Antibody Fv variants against an Oceanospirillaceae sulfurtransferase

The target is a sulfurtransferase from Oceanospirillaceae: MAKHDKTMTKAITLEVDNDGFLLNHFNWNEDIAQQLAENEGIDLTQNHWQLIHLIRQFYQEFDISPAMRPLTKYIKLHLGPEQASSIYLMQLFPQSPAKYLAKIAGLPRPENCL

The starting Fv, numbered sequentially along each chain, is: VH: QVQLQESGPGLVKPSETLSLTCTVSGFSLRTSGLHWVRQAPGKGLEWLGVIYPGGSTYYNTPFTSRLTISVDTSKNQFSLKLSSVTAADTAVYYCARGEPGYFRHWGQGTLVTVSS VL: EIVLTQSPDFQSVTPKEKVTITCRASQSVESDLHWYQQKPDQSPKLLIKHASTLLSGIPSRFSGSGSGTDFTLTINSLEAEDAATYYCQQTTDYPFTFGQGTKLEIK

Predicted starting complex, target first:
Amino acid sequence: MAKHDKTMTKAITLEVDNDGFLLNHFNWNEDIAQQLAENEGIDLTQNHWQLIHLIRQFYQEFDISPAMRPLTKYIKLHLGPEQASSIYLMQLFPQSPAKYLAKIAGLPRPENCL
Amino acid sequence: QVQLQESGPGLVKPSETLSLTCTVSGFSLRTSGLHWVRQAPGKGLEWLGVIYPGGSTYYNTPFTSRLTISVDTSKNQFSLKLSSVTAADTAVYYCARGEPGYFRHWGQGTLVTVSS
Amino acid sequence: EIVLTQSPDFQSVTPKEKVTITCRASQSVESDLHWYQQKPDQSPKLLIKHASTLLSGIPSRFSGSGSGTDFTLTINSLEAEDAATYYCQQTTDYPFTFGQGTKLEIK
Repeated sequence: MAKHDKTMTKAITLEVDNDGFLLNHFNWNEDIAQQLAENEGIDLTQNHWQLIHLIRQFYQEFDISPAMRPLTKYIKLHLGPEQASSIYLMQLFPQSPAKYLAKIAGLPRPENCL
Repeated sequence: QVQLQESGPGLVKPSETLSLTCTVSGFSLRTSGLHWVRQAPGKGLEWLGVIYPGGSTYYNTPFTSRLTISVDTSKNQFSLKLSSVTAADTAVYYCARGEPGYFRHWGQGTLVTVSS
Repeated sequence: EIVLTQSPDFQSVTPKEKVTITCRASQSVESDLHWYQQKPDQSPKLLIKHASTLLSGIPSRFSGSGSGTDFTLTINSLEAEDAATYYCQQTTDYPFTFGQGTKLEIK
């Protein structure tokens, strides 16, 4: 019960804020991303990973996590319009794609993110 | 370190198919749209189209029936085929990497002349 | 399709003077407007992305402004090496389009 995390060798101790965002973005790796996704109830597929790596590229280029509109423009220009649709993104990251994609990618909360 | 280089015949006869290849290095074909742009002698730049990593293509309106852009990931190449060419298709042809939609890295360009 | 109209088509300019080139879009492109310089027999060179962001290595005498439909490229004290043709490009919607170009010459 309460001791499950200490007895599991795959468990990762995450340093996150009250909303689940990683405190030190430079410590991110794919194992941490997997744990962040599990905390949000999201099973990562290759389609998720493609977007996770793309948003980290955005952050490296612009030094900011994108809100929804800049995010969809960036996805469209890199991967094409079909993969930038809100329907597709909501299938991968339900509720708030920009917020949860940034969270799982270990990036800061997007500006004006609700 | 990002490099793009066009290759192909410099002379094509009217009504035949213009075929060009762009060889790329220094970036992953899985992360970028790959574009063709041309410039007729003394004229401006004309965007022809793009192919995305998932295989989707988008072509400029005048070329939708004649243009095919394709990719060969095993050779780090993408190609342009333009069918039924006329003298109006004489131009310098550039390949470019989408970064994402503007182009910092271009090939050097290759002149294709359509003539009998 | 979004048409970009540049003005002027051609300008002969004295060194050290300020040069202004405009690009007008037929519908809003927000800030998805980029500027290129092209010298004879060369590939285009990106100067400014997203209307106003100067690329690393581009001289600070170049600047861009505008949003929506009206955009300006400014060269604040023209140098001889700035003689070239300049193009705007939009990436808001397919097909991507370029302006017709503005040729600058030195008097």

All structures and outcomes described here are computational predictions, and none is a measurement.

The first candidate combines VH P100L in CDR-H3 with VL Y94F in CDR-L3, and predicted affinity decreases. At the start, VH Pro100 rests against target Tyr74, Leu77 and His78, and VL Tyr94 against target Lys76 and Pro81. The variant cannot be placed reliably, and the two effects cannot be separated. The starting Fv remains the working design.

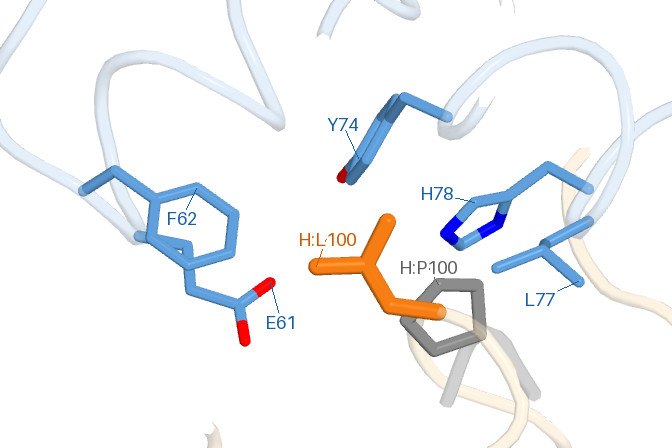
VH P100L is shown near target Glu61, Tyr74, Leu77 and His78, with the old side chain gray, the new one orange and target residues blue. Each close-up shows one of several predicted models, with close polar atoms joined by dashes; some don't hold up in repeat predictions, and the text doesn't count them.

With VH R30S/T31Y in CDR-H1, computed binding goes up. VH Arg30 only grazes target Gln50 and Leu79, as VH Thr31 does target His78. In their place, VH Ser30 makes a backbone hydrogen bond to target Gln50, and VH Tyr31 lies against target Gln50 and His53. The larger ring plausibly reaches a helix that threonine cannot, although either mutation could contribute. Both are kept.

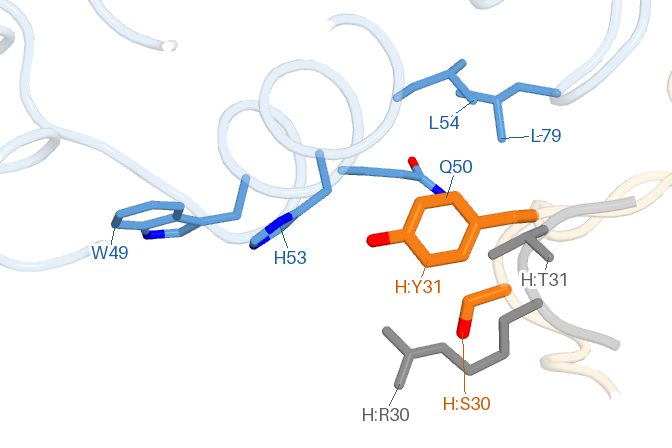
VH R30S/T31Y is shown with target Trp49, Gln50, His53 and Leu79.

VH Y31R has a negative predicted effect. The ring's packing against target Gln50 and His53 gives way to glancing contact with His53 and His78, suggesting that a flexible, charged chain covers this patch less well. Tyrosine stays.

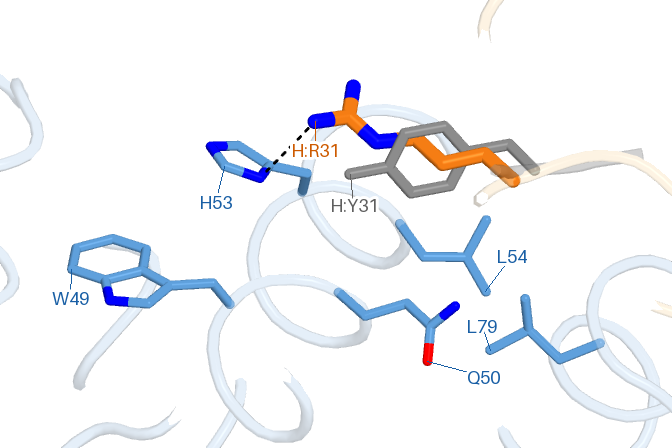
VH Y31R is shown with target Trp49, Gln50 and His53.

For VH P53L in CDR-H2, predicted affinity decreases sharply. The proline sits against target Leu79, whereas the leucine variant has no dependable binding geometry. The compact ring may both fit this contact and shape the loop, and it is retained.

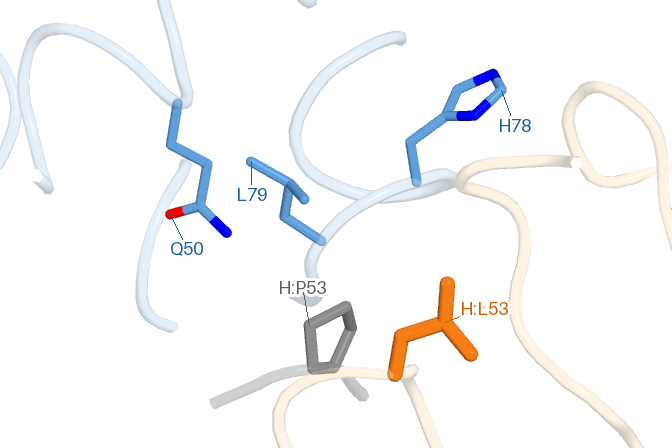
VH P53L is shown with target Gln50, His78 and Leu79.

The next candidate carries VL F96Y in CDR-L3, and computed binding goes down steeply. VL Phe96 makes a nonpolar contact with target Leu77, and no credible complex emerges with tyrosine. The added hydroxyl may be crowded, or buried without a partner. The mutation is dropped.

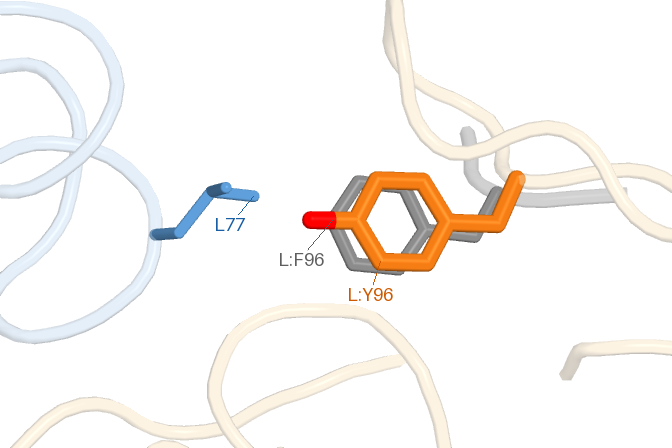
VL F96Y is shown beside target Leu77.

VH G33T/Y52R, spanning CDR-H1 and CDR-H2, increases predicted affinity. VH Thr33 packs against target His78, which glycine scarcely reaches. VH Arg52 keeps the tyrosine's contacts with target His78, Leu79 and Gly80 and adds a hydrogen bond to the backbone of Leu77. Arginine may suit this site because carbonyls near a helix end are often free to accept hydrogen bonds, but neither mutation is tested alone.

Elsewhere, target Glu61 gains packing from VH Pro100 and VH Tyr102 and a hydrogen bond from VL His50. Hydrogen bonds from VH Ser30 to target Gln50 and from VH Ser56 to target Glu82 disappear, as does the contact of VH Tyr58 with target Pro81. This candidate becomes the working design.

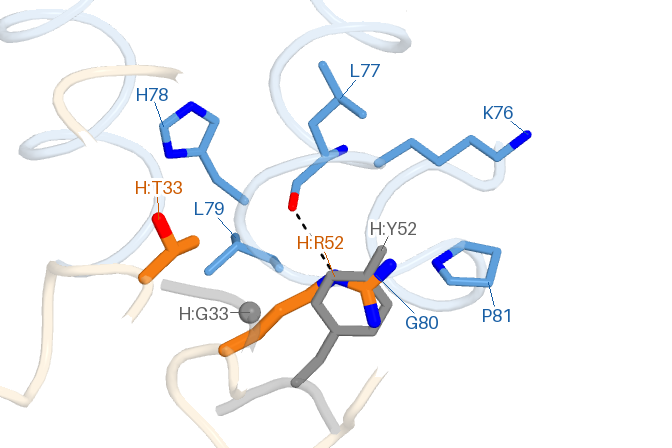
VH G33T/Y52R is shown with the target segment from Lys76 to Pro81.

When VH P100I is paired with VL T92E in CDR-L3, the predicted effect is strongly negative. In the working design, VH Pro100 touches target Glu61 and Tyr74 and bonds through its backbone to target His78, while VL Thr92 hydrogen-bonds to target Lys73. The variant's placement is too uncertain to show which contacts suffer, and neither mutation is kept.

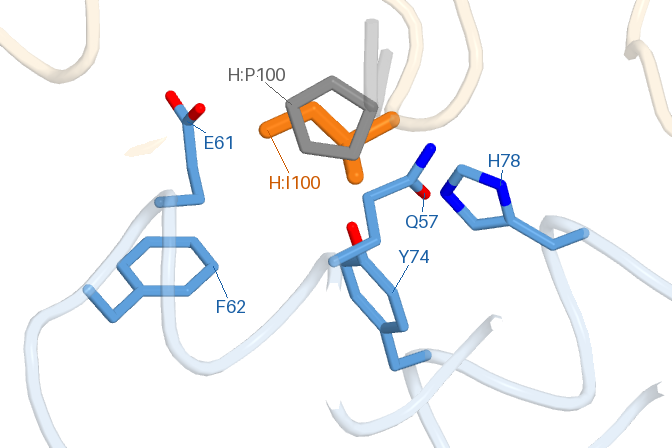
VH P100I is overlaid on the earlier design's pose, near target Gln57, Glu61, Tyr74 and His78.

Combining VH Y31F with VL T92E decreases predicted affinity. VH Phe31 meets target His53 as tyrosine does, and VL Glu92 replaces the hydrogen bond to target Lys73 with packing and a salt bridge. These contacts do not explain the decline, which could stem from either mutation. Both are set aside.

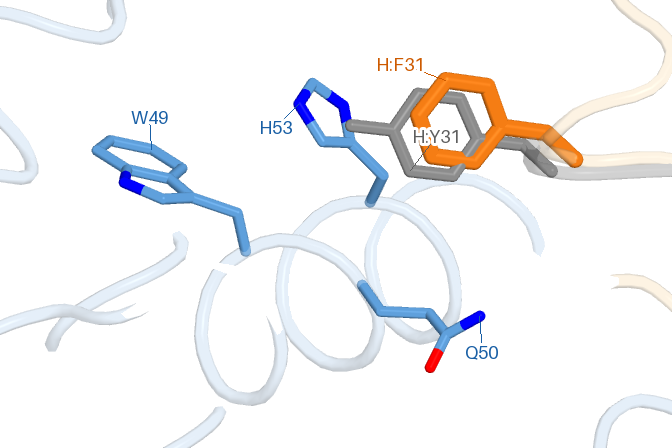
VH Y31F is shown with target Trp49, Gln50 and His53.

With VL Y94Q, computed binding goes down markedly. VL Tyr94 now lies against target Leu77 and hydrogen-bonds to its backbone. Glutamine can also donate a hydrogen bond, but probably lacks the necessary reach and ring surface. It yields no reliable complex and is not adopted.

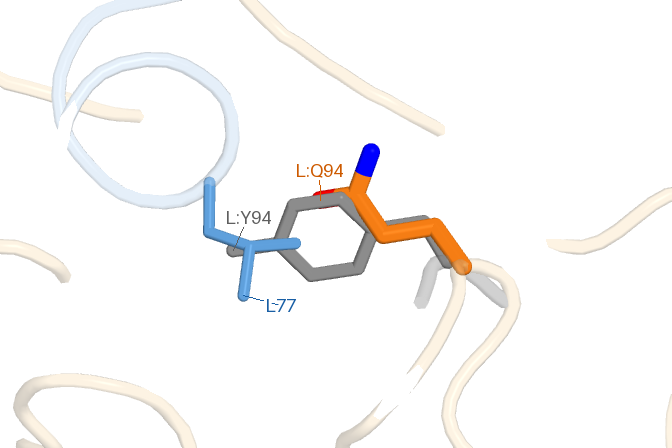
VL Y94Q is overlaid on the earlier design's pose, beside target Leu77.

The CDR-H3 pair VH P100I/Y102A has a large negative predicted effect. It removes both the proline that contacts target Glu61, Tyr74 and His78 and a tyrosine that packs against and hydrogen-bonds to target Glu61. No trustworthy structure results, either loss could be responsible, and the working design is unchanged.

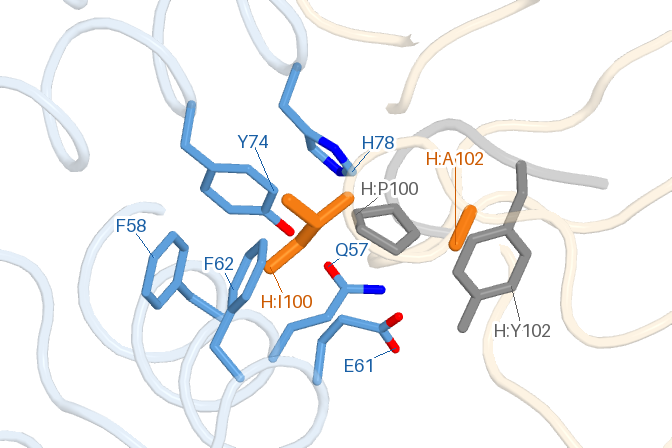
VH P100I/Y102A is shown with target Gln57, Glu61, Phe62, Tyr74 and His78.

For VH T33F, predicted affinity decreases greatly. Threonine fits against target His78, while the phenylalanine variant finds no convincing placement. The space appears able to take a small side chain but not a phenyl ring, so threonine remains.

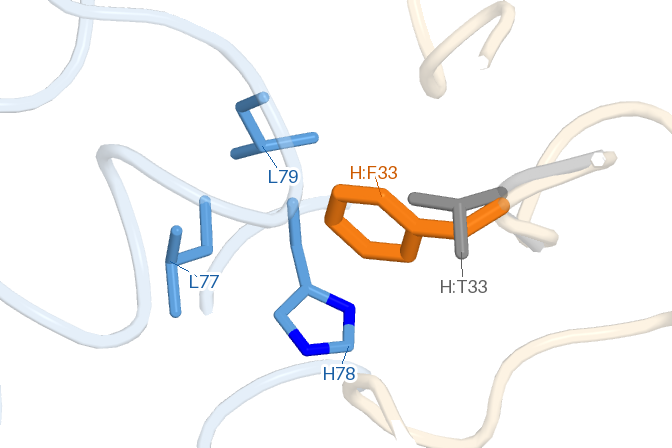
VH T33F is overlaid on the earlier design's pose, near target Leu77, His78 and Leu79.

VL Y94T sends computed binding far down. Threonine is probably too short to reproduce the tyrosine's packing and hydrogen bond at target Leu77, although the complex is too uncertain to confirm this. The mutation is discarded.

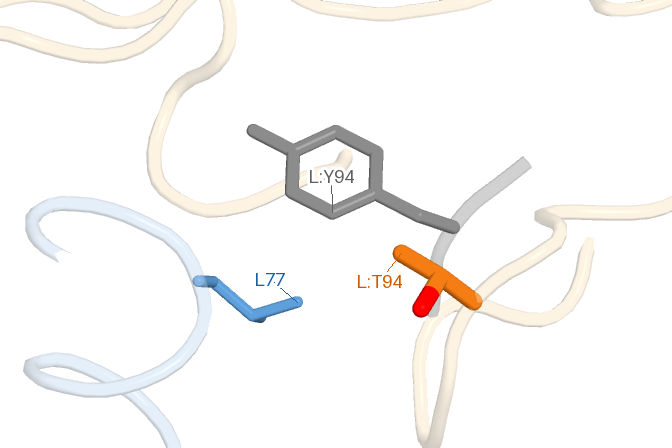
VL Y94T is shown beside target Leu77.

For VH P100I alone, the predicted effect is strongly negative. No well-defined interface replaces the proline's contacts with target Glu61, Tyr74 and His78. A branched, nonpolar side chain may fit this partly polar surface poorly. This mutation could suffice to explain both earlier pairs containing it, and it is not carried forward.

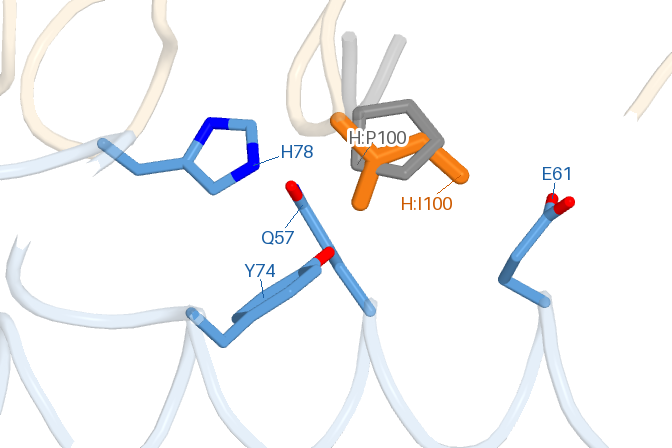
VH P100I is shown with target Gln57, Glu61, Tyr74 and His78.

Another candidate joins VH S56D in CDR-H2 to VL H50F in CDR-L2, and predicted affinity decreases steeply. VH Ser56 only brushes target Leu79 and Gly80, while VL His50 hydrogen-bonds to target Glu61 and packs against it and Phe62. The variant cannot be positioned with confidence. Either the added charge or the loss of histidine's hydrogen bond might be the cause, and both mutations are left out.

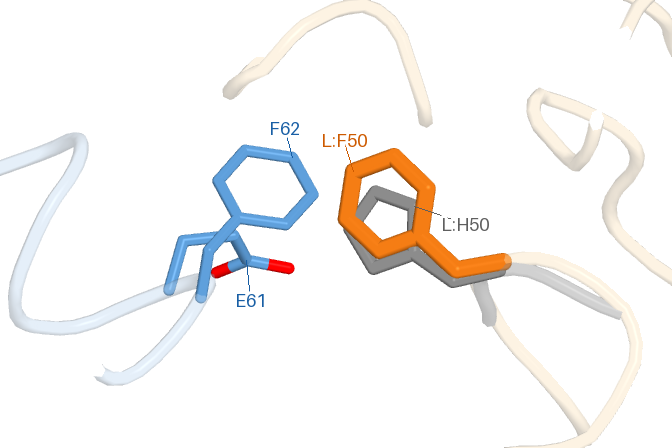
VL H50F is overlaid on the earlier design's pose, near target Glu61 and Phe62.

With VL Y94L, computed binding goes down by a wide margin. Leucine is hydrophobic but cannot make the tyrosine's hydrogen bond to the target Leu77 backbone, and no dependable complex is obtained. Tyrosine is kept, and the replacements together suggest that its length, ring and hydroxyl act in combination.

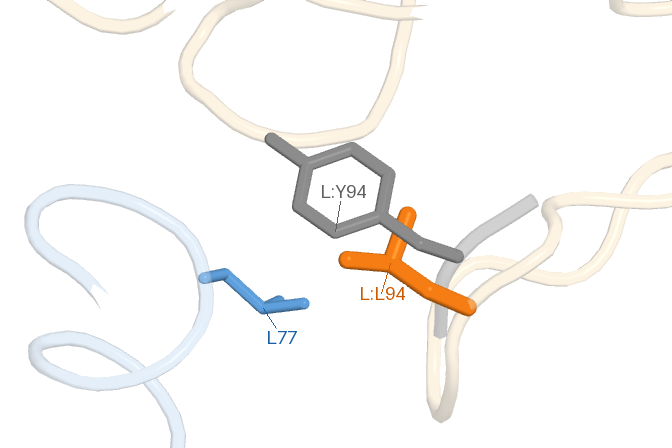
VL Y94L is shown beside target Leu77.

VH G101L in CDR-H3 has a positive predicted effect. Glycine makes only marginal contact with target His78, whereas leucine packs against target Leu77, and VH Pro100 gains contact with target Gln57. Burial of more nonpolar surface is a likely explanation. The mutation enters the working design.

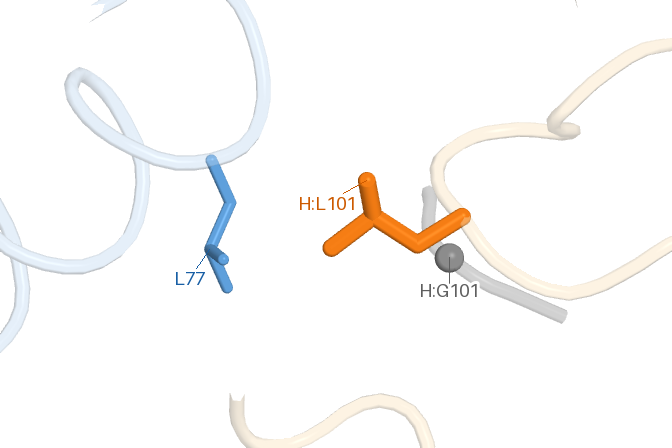
VH G101L is shown beside target Leu77.

For VH P100R, predicted affinity increases. The proline at this stage lies against target Gln57, Glu61 and Tyr74. Arginine keeps the packing with Gln57 and Glu61, hydrogen-bonds to target Gln57 and Gln60, and forms a salt bridge with Glu61. VH Glu99 also gains a backbone hydrogen bond to target Gln57, and VH Leu101 takes up contact with target Tyr74, while VL His50 stops packing against target Glu61.

Proline is therefore dispensable here, and a long, positive side chain seems to match this polar helix face. Leucine and isoleucine offer no such bonds, though they are tested only without VH Leu101. The arginine is kept.

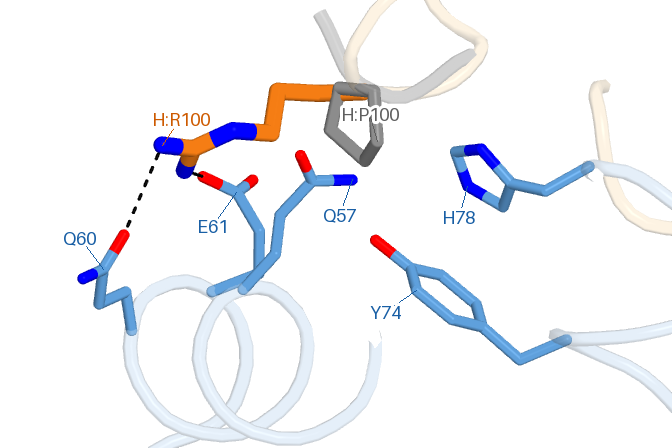
VH P100R is shown with target Gln57, Gln60, Glu61 and Tyr74.

With VH Y102A, computed binding goes down sharply. Alanine can supply neither the tyrosine's hydrogen bond to target Glu61 nor its packing there, and the variant has no reliable placement. The tyrosine appears necessary even with VH Arg100 engaging the same glutamate, and it stays.

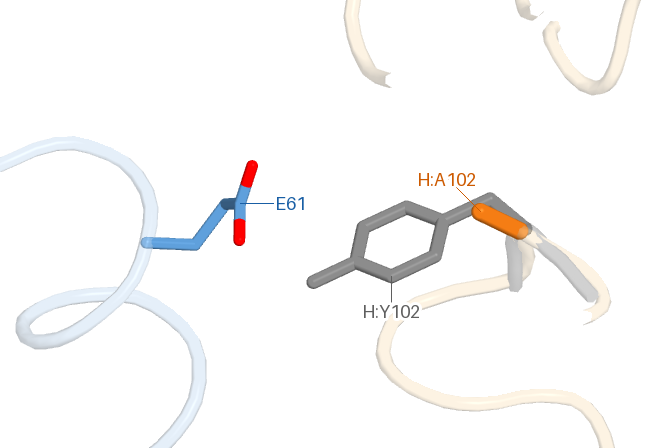
VH Y102A is shown beside target Glu61.

The best design overall carries VH R30S/T31Y/G33T/Y52R/P100R/G101L with VL unchanged. Its interface is modelled with confidence, and its predicted affinity is far above that of the start.

Its sequence is: VH: QVQLQESGPGLVKPSETLSLTCTVSGFSLSYSTLHWVRQAPGKGLEWLGVIRPGGSTYYNTPFTSRLTISVDTSKNQFSLKLSSVTAADTAVYYCARGERLYFRHWGQGTLVTVSS VL: EIVLTQSPDFQSVTPKEKVTITCRASQSVESDLHWYQQKPDQSPKLLIKHASTLLSGIPSRFSGSGSGTDFTLTINSLEAEDAATYYCQQTTDYPFTFGQGTKLEIK

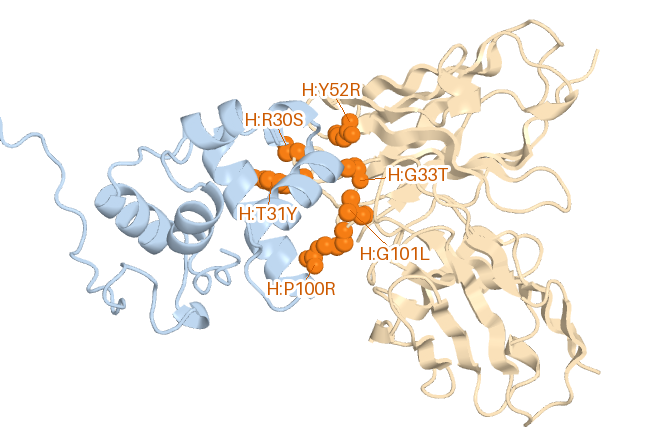
The whole final complex is shown with the target pale blue, the binder pale orange and side chains that differ from the start as orange spheres.

The predictions favor a binder that engages two main patches. Around the target helix end, from Tyr74 to Gly80, they favor nonpolar packing from VH Pro53, VH Leu101 and VL Phe96, a small side chain such as VH Thr33, and long donors that reach the target backbone, namely VH Arg52 and VL Tyr94. Around target Gln57, Gln60 and Glu61, they favor positive charge and hydrogen bonding, supplied by VH Arg100, VH Tyr102, VL Lys49 and VL His50. Beyond these, VH Tyr31 sets a ring against target His53, and VL Glu30 and Asp32 pair with target Lys73, although these two acids and VL Lys49 are never varied.

The predictions disfavor bulky replacements for VH Thr33 or VH Pro53, arginine at VH position 31, isoleucine at VH position 100, a hydroxyl on VL Phe96, and smaller, nonaromatic substitutes for VL Tyr94 or VH Tyr102.